Substitutions in a nanobody against a bacterial DUF4926 domain-containing protein

Target sequence: MQTPASNIEFAICITAEEGGDLEVCKLYQVLPDAEAQEVGCLRVIDESGEDYLYPENHFVIIKLPETVQVQLLAVRP

Starting nanobody sequence: EVQLVESGGGLVQPGGSLRLSCAASGFTSSIRTMAWFRQAPGKEREFVAESKPTGRVNYGASVVGRFTMSRDDSKNTVYLQMNSLRAEDTAVYYCAARVSYGRYGFTYYWGQGTLVTVSS

Computed backbone of the complex, before any changes:
């Protein structure tokens, strides 16, 4: 594949643990991680600002146009 | 050369406890994400726990509340304390290191695994 930097995805959380670092109906960045896929997980940057593995069925993957992805990444610290 | 060596596996009765260790060597930096995965016979590999260099740990739903992951950076070792073991915890447990390079690049390194059997 020609675009390793374009493997960034986004997902909306639909299931969250009480008191955890995810909020239902909120958009989160998903990092590429083939090992996460192997275990049925997504690697998600949660509210802590760090990336962790979460069950993939707790999210709905959203495909965004590349220009939207760039804009979203630019406004995140 | 990078090596991850798990130890501490064995046979234990339901309700029992075991502590797994994973000694890391050959890494150029001690700052890395460490994790535990497991694979039971005939099943897909399952996420167990992941520890960031900051010390924060995230757990798989099937083990939360029963397993505790910790790290001792002075010994370059991570641990998995497994309590209240059940038959469904029987698996080969793998230690892994996720090492980042560049903005989005990463590599996983894997140990050989240690067998945990929970049986009467």

The site is a largely acidic surface of the bacterial DUF4926 protein. It includes strand residues C41, R43 and E50 to Y54, helix residues E35, A36 and V39, and loop residues D21 and D33. Binder framework residues F37 and F47 cover target V39 and L53, CDR2 lies along the target's 50–54 strand, and CDR3 reaches D33, E35 and R43.

All structures and binding effects here are computed, not measured. Residues are numbered sequentially, without an antibody numbering scheme. Each step is compared with the parent sequence, the best design up to that point.

1. As a variant of the starting sequence, M34T is a stronger predicted binder. Neither side chain at this CDR1 position keeps contact with the target, so the contacts do not explain the gain. T34 is carried forward.

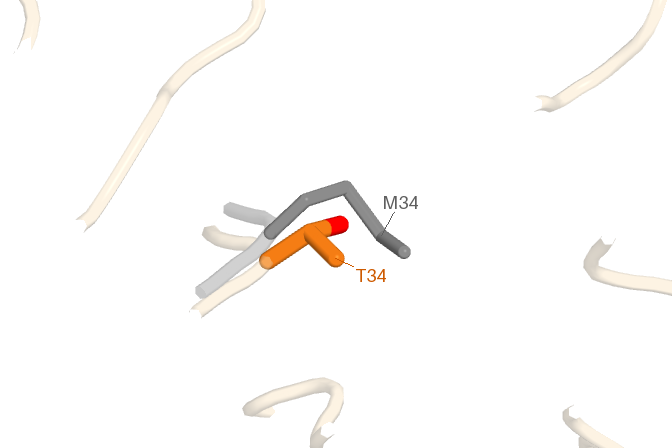
M34T, with no target residue near enough to draw; close-ups show old side chains in gray, new ones in orange and target residues in blue. The close-ups each come from a single predicted structure, whose polar contacts are dashed; the description keeps to bonds found in a majority of the models.

2. The predicted consequence of K52F, G55W and N58D in CDR2, with G105V in CDR3, is greatly weakened binding. No reliable complex emerges. In the parent, binder K52 forms a salt bridge with target D51 and hydrogen-bonds to its backbone, while N58 bonds to the L53 backbone. Phenylalanine cannot replace the lysine's bonds, and aspartate adds charge near an acidic surface, but no single substitution can be blamed. The parent is kept.

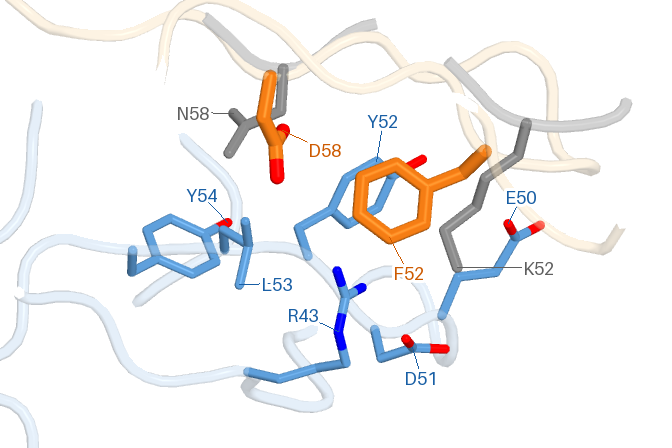
K52F and N58D laid onto the parent's pose, with target R43 and E50 to Y54.

3. The Y108F variant is predicted to be much the weaker binder. Its pose is uncertain. In the parent, this CDR3 tyrosine hydrogen-bonds to target D33 and R43. Phenylalanine lacks only the hydroxyl, suggesting that those bonds matter in this sequence background. Y108 stays.

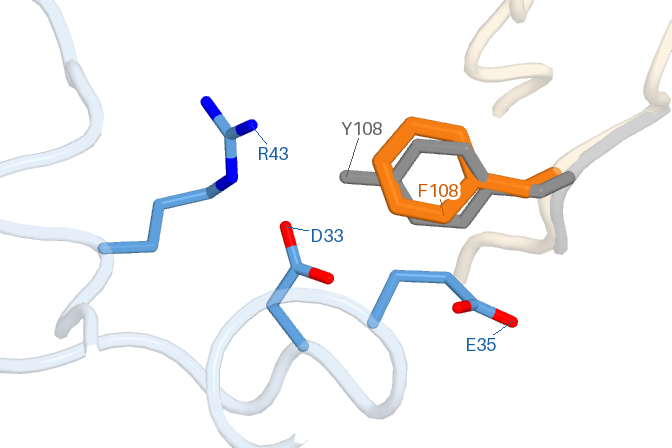
Y108F laid onto the parent's pose, with target D33, E35 and R43.

4. With T54D, G55I, Y104R and Y108F, the binder appears in the model to bind far less tightly. Again it finds no dependable pose. Binder T54 and G55 only graze the target, and Y104 has no lasting contact. Y108F was damaging alone and could account for the result, leaving the other effects unknown. None is retained.

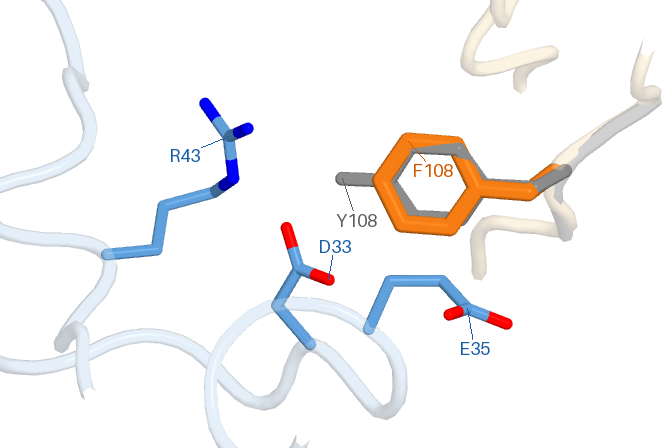
Y108F from this variant, laid onto the parent's pose beside target D33, E35 and R43.

5. As a variant of the parent sequence, R98I is a stronger predicted binder. In CDR3, R98 forms salt bridges with target D33 and D51 but also crowds the positive R43. Isoleucine only brushes R43 and L53, and the pose shifts. Binder F37, E50 and N58 gain packing against target C41, L53 and Y54, respectively, while binder R45 loses E35 and V39, and F47 loses V39. Relief of repulsion may contribute, as may the new fit. I98 is carried forward.

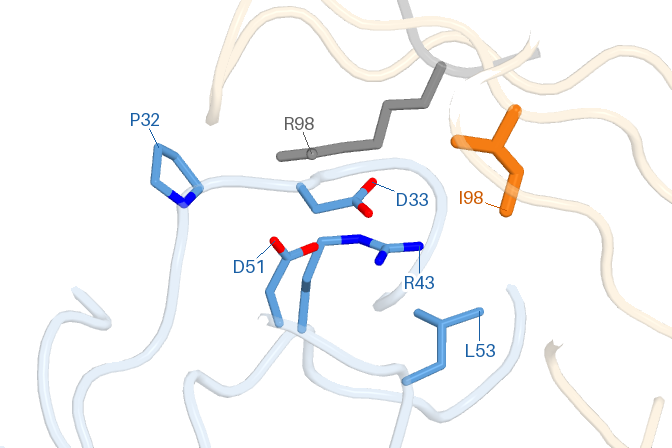
R98I, with target P32, D33, R43, D51 and L53.

6. The computed consequence of R32S is greatly weakened binding. Although close to target R43, this CDR1 arginine forms a salt bridge with D51, whereas serine makes no stable contact. Reaching D51 seems to be worth more here than escaping the like charge. R32 stays.

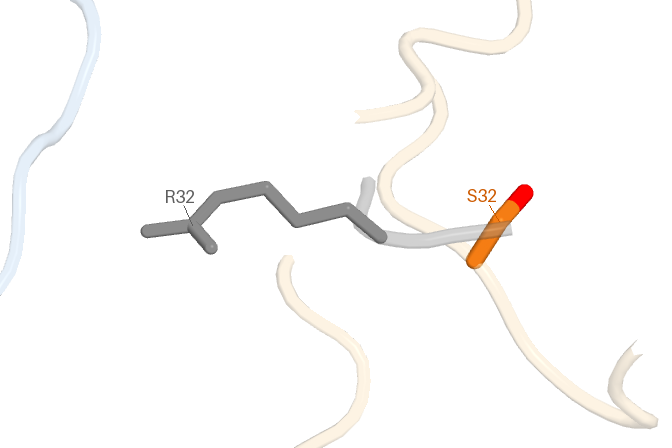
R32S, with the parent laid onto the new pose and no target residue near enough to draw.

7. The I98L variant is expected to be much the weaker binder. Leucine presses against target R43, which isoleucine only skims, and binder Y108 loses contact with A36. The different branching may disturb nearby packing, although these small changes hardly explain so large a loss. I98 stays.

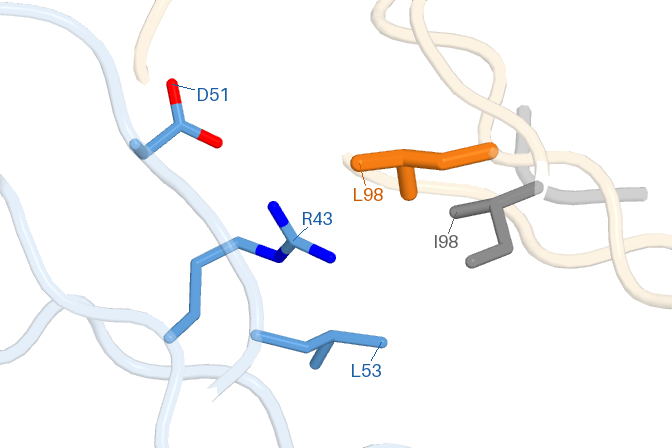
I98L, with target R43, D51 and L53.

8. With Y108N, the binder is predicted to bind far less tightly. No trustworthy pose is found. The parent's tyrosine lies against target D33, E35 and A36 and hydrogen-bonds to D33 and R43. Asparagine is polar too, but probably too short to span these residues. The parent is kept.

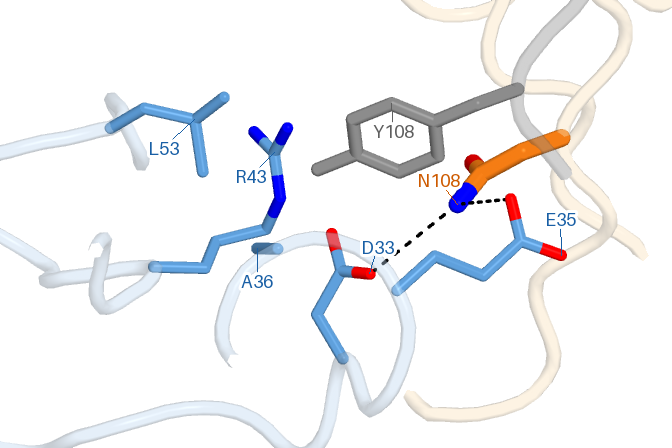
Y108N, with target D33, E35, A36, R43 and L53.

9. As a variant of the parent sequence, N58F is a far weaker predicted binder. The model cannot place it reliably. In CDR2, N58 rests against target Y52 and Y54. An aromatic ring might seem to suit these neighbors, but may be too bulky for the space. N58 stays.

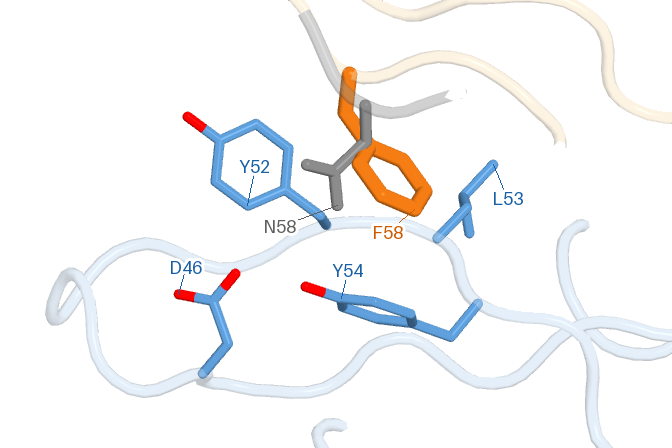
N58F, with target D46, Y52, L53 and Y54.

10. The predicted consequence of R32H, T33S, I98Q and Y108F is strengthened binding. Binder H32 hydrogen-bonds to target D51 without the arginine's like-charge clash with R43. S33 bonds to R43, which threonine hardly reached, and Q98 bonds to D33 and R43. F108 gives up the tyrosine's bonds to that pair but extends its packing to V39 and L53. Glutamine may take over the hydroxyl's role, which would explain why Y108F is tolerated here and not in step 3. The individual effects cannot be separated, and all four substitutions are carried forward.

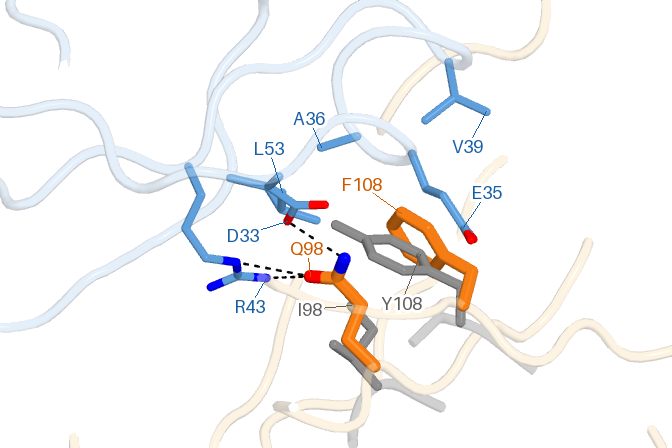
Y108F and I98Q, with target D33, E35, A36, V39, R43 and L53.

11. The variant with K52R, Q98I, R103P and F108Y is predicted to be neither clearly stronger nor weaker. Binder R52 keeps the lysine's salt bridges to target E50 and D51, and position 103 remains marginal. The hydrogen bonds of Q98 and S33 disappear, while Y108 restores one to D33 at the expense of packing against V39 and L53. This fits the idea that either 98 or 108 can serve D33, though other effects may cancel. The parent is kept.

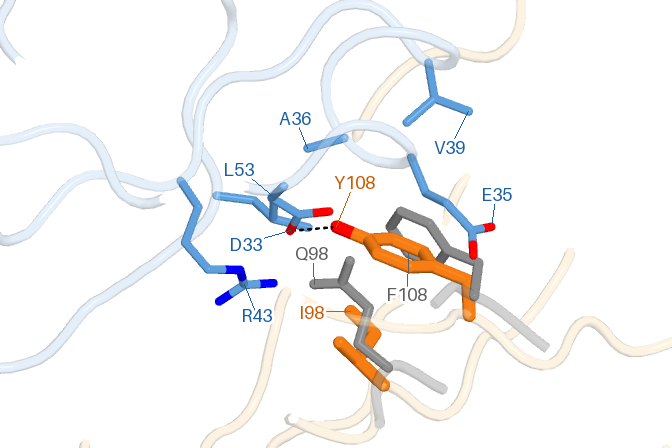
F108Y and Q98I, with target D33, E35, A36, V39, R43 and L53.

12. With G55R, the binder appears in the model to bind about as tightly. The CDR2 glycine scarcely meets target Y52, while arginine adds a salt bridge to target E50. That residue already pairs with binder K52, so another partner may add little. G55 stays.

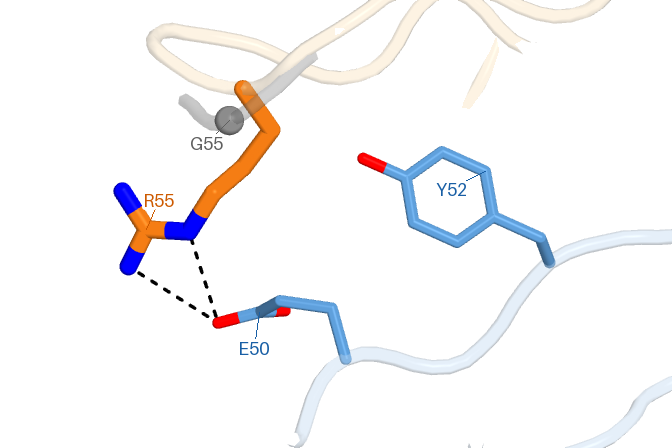
G55R, with target E50 and Y52.

13. As a variant of the parent sequence, F108N is a far weaker predicted binder. Asparagine keeps the backbone hydrogen bond and contact with target E35 but loses A36, V39 and L53. The ring's coverage of this hydrophobic patch is probably what is missing. F108 stays.

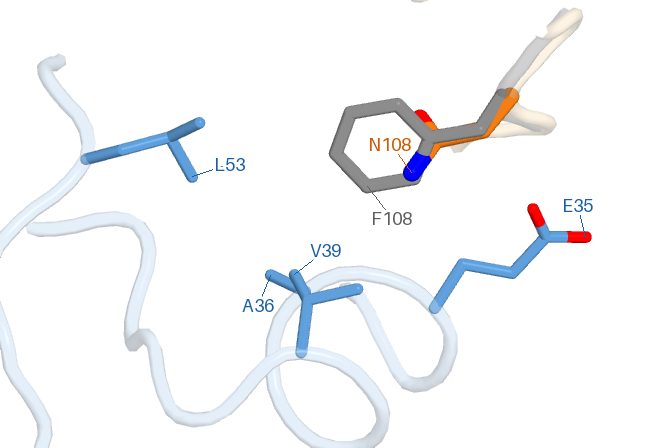
F108N, with target E35, A36, V39 and L53.

14. The computed consequence of R103E is essentially preserved binding. This CDR3 arginine only grazes target A5, and glutamate makes no persistent contact. Charge seems to matter little at this edge of the interface. The parent is kept.

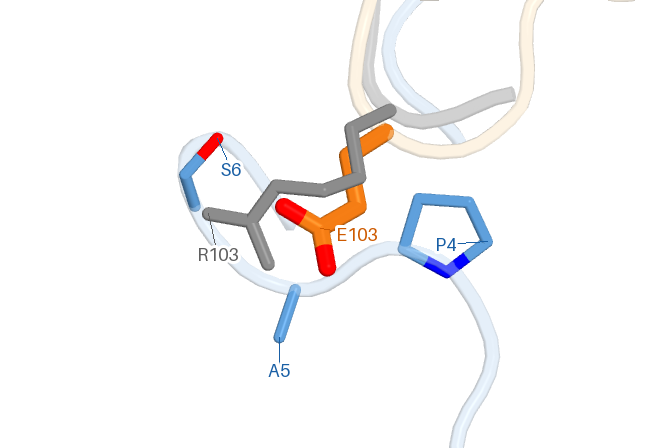
R103E, with target P4, A5 and S6.

15. The F108R variant is predicted to be much the weaker binder. Arginine gains salt bridges to target D33 and E35, but approaches the positive R43 and abandons the hydrophobic patch. Binder S33 also loses its bond to R43, and F37 its contact with C41. The new ion pairs apparently cannot repay these costs. F108 stays.

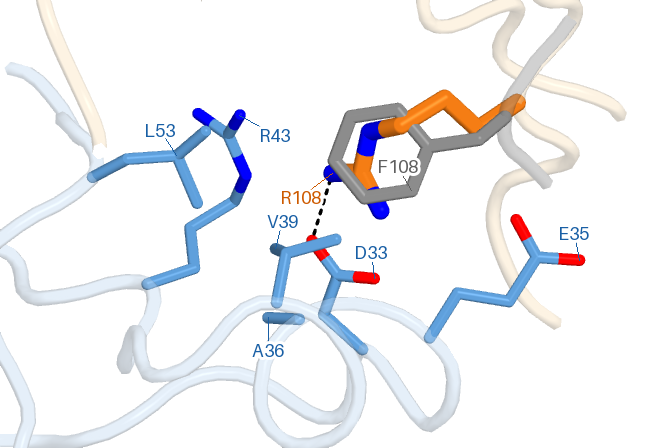
F108R, with target D33, E35, A36, V39, R43 and L53.

16. With S33D, the binder is expected to bind far less tightly. The serine's hydrogen bond to target R43 becomes a salt bridge, but binder K52 loses its pairing with target E50, and R56 its hydrogen bonds to Y52 and Y54. An extra negative charge near this acidic strand may unsettle CDR2. S33 stays.

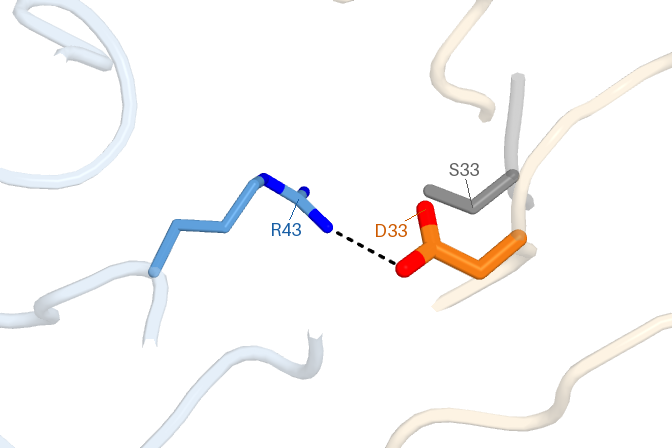
S33D, with target R43.

The best design is that of step 10, which differs from the start by R32H, T33S, M34T, R98Q and Y108F. Its interface is modelled with confidence, and its predicted binding is far stronger than that of the starting nanobody.

Final sequence: EVQLVESGGGLVQPGGSLRLSCAASGFTSSIHSTAWFRQAPGKEREFVAESKPTGRVNYGASVVGRFTMSRDDSKNTVYLQMNSLRAEDTAVYYCAAQVSYGRYGFTFYWGQGTLVTVSS

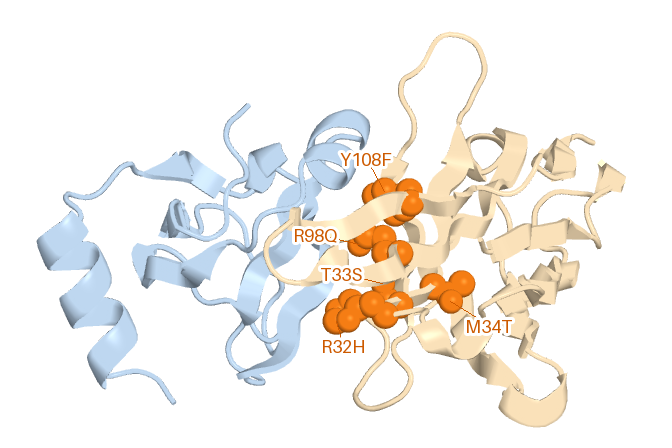
The final complex, with the target in pale blue, the binder in pale orange and side chains that differ from the start as orange spheres.

The predictions favor a binder that combines aromatic packing with well-placed polar groups. Binder F37, F47 and F108 cover the hydrophobic surface formed by target A36, V39, C41 and L53. Position 108 needs a ring: tyrosine alongside I98, or phenylalanine alongside Q98, which bonds to target D33 and R43. Near R43, the favored design uses neutral hydrogen-bonding side chains at 33 and 98, with binder E50 supplying a salt bridge and H32 reaching target D51. In CDR2, it keeps lysine or arginine at 52 for target E50 and D51, R56 for D21 and D46, and a compact asparagine at 58. Threonine is preferred to methionine at 34, while 55 and 103 tolerate the charged residues tried singly.

The predictions argue against serine at 32, aspartate at 33, phenylalanine at 58, leucine at 98, and asparagine or arginine at 108. Although the site is acidic, R43 lies among its carboxylates, and an added salt bridge is not in itself enough to improve predicted binding.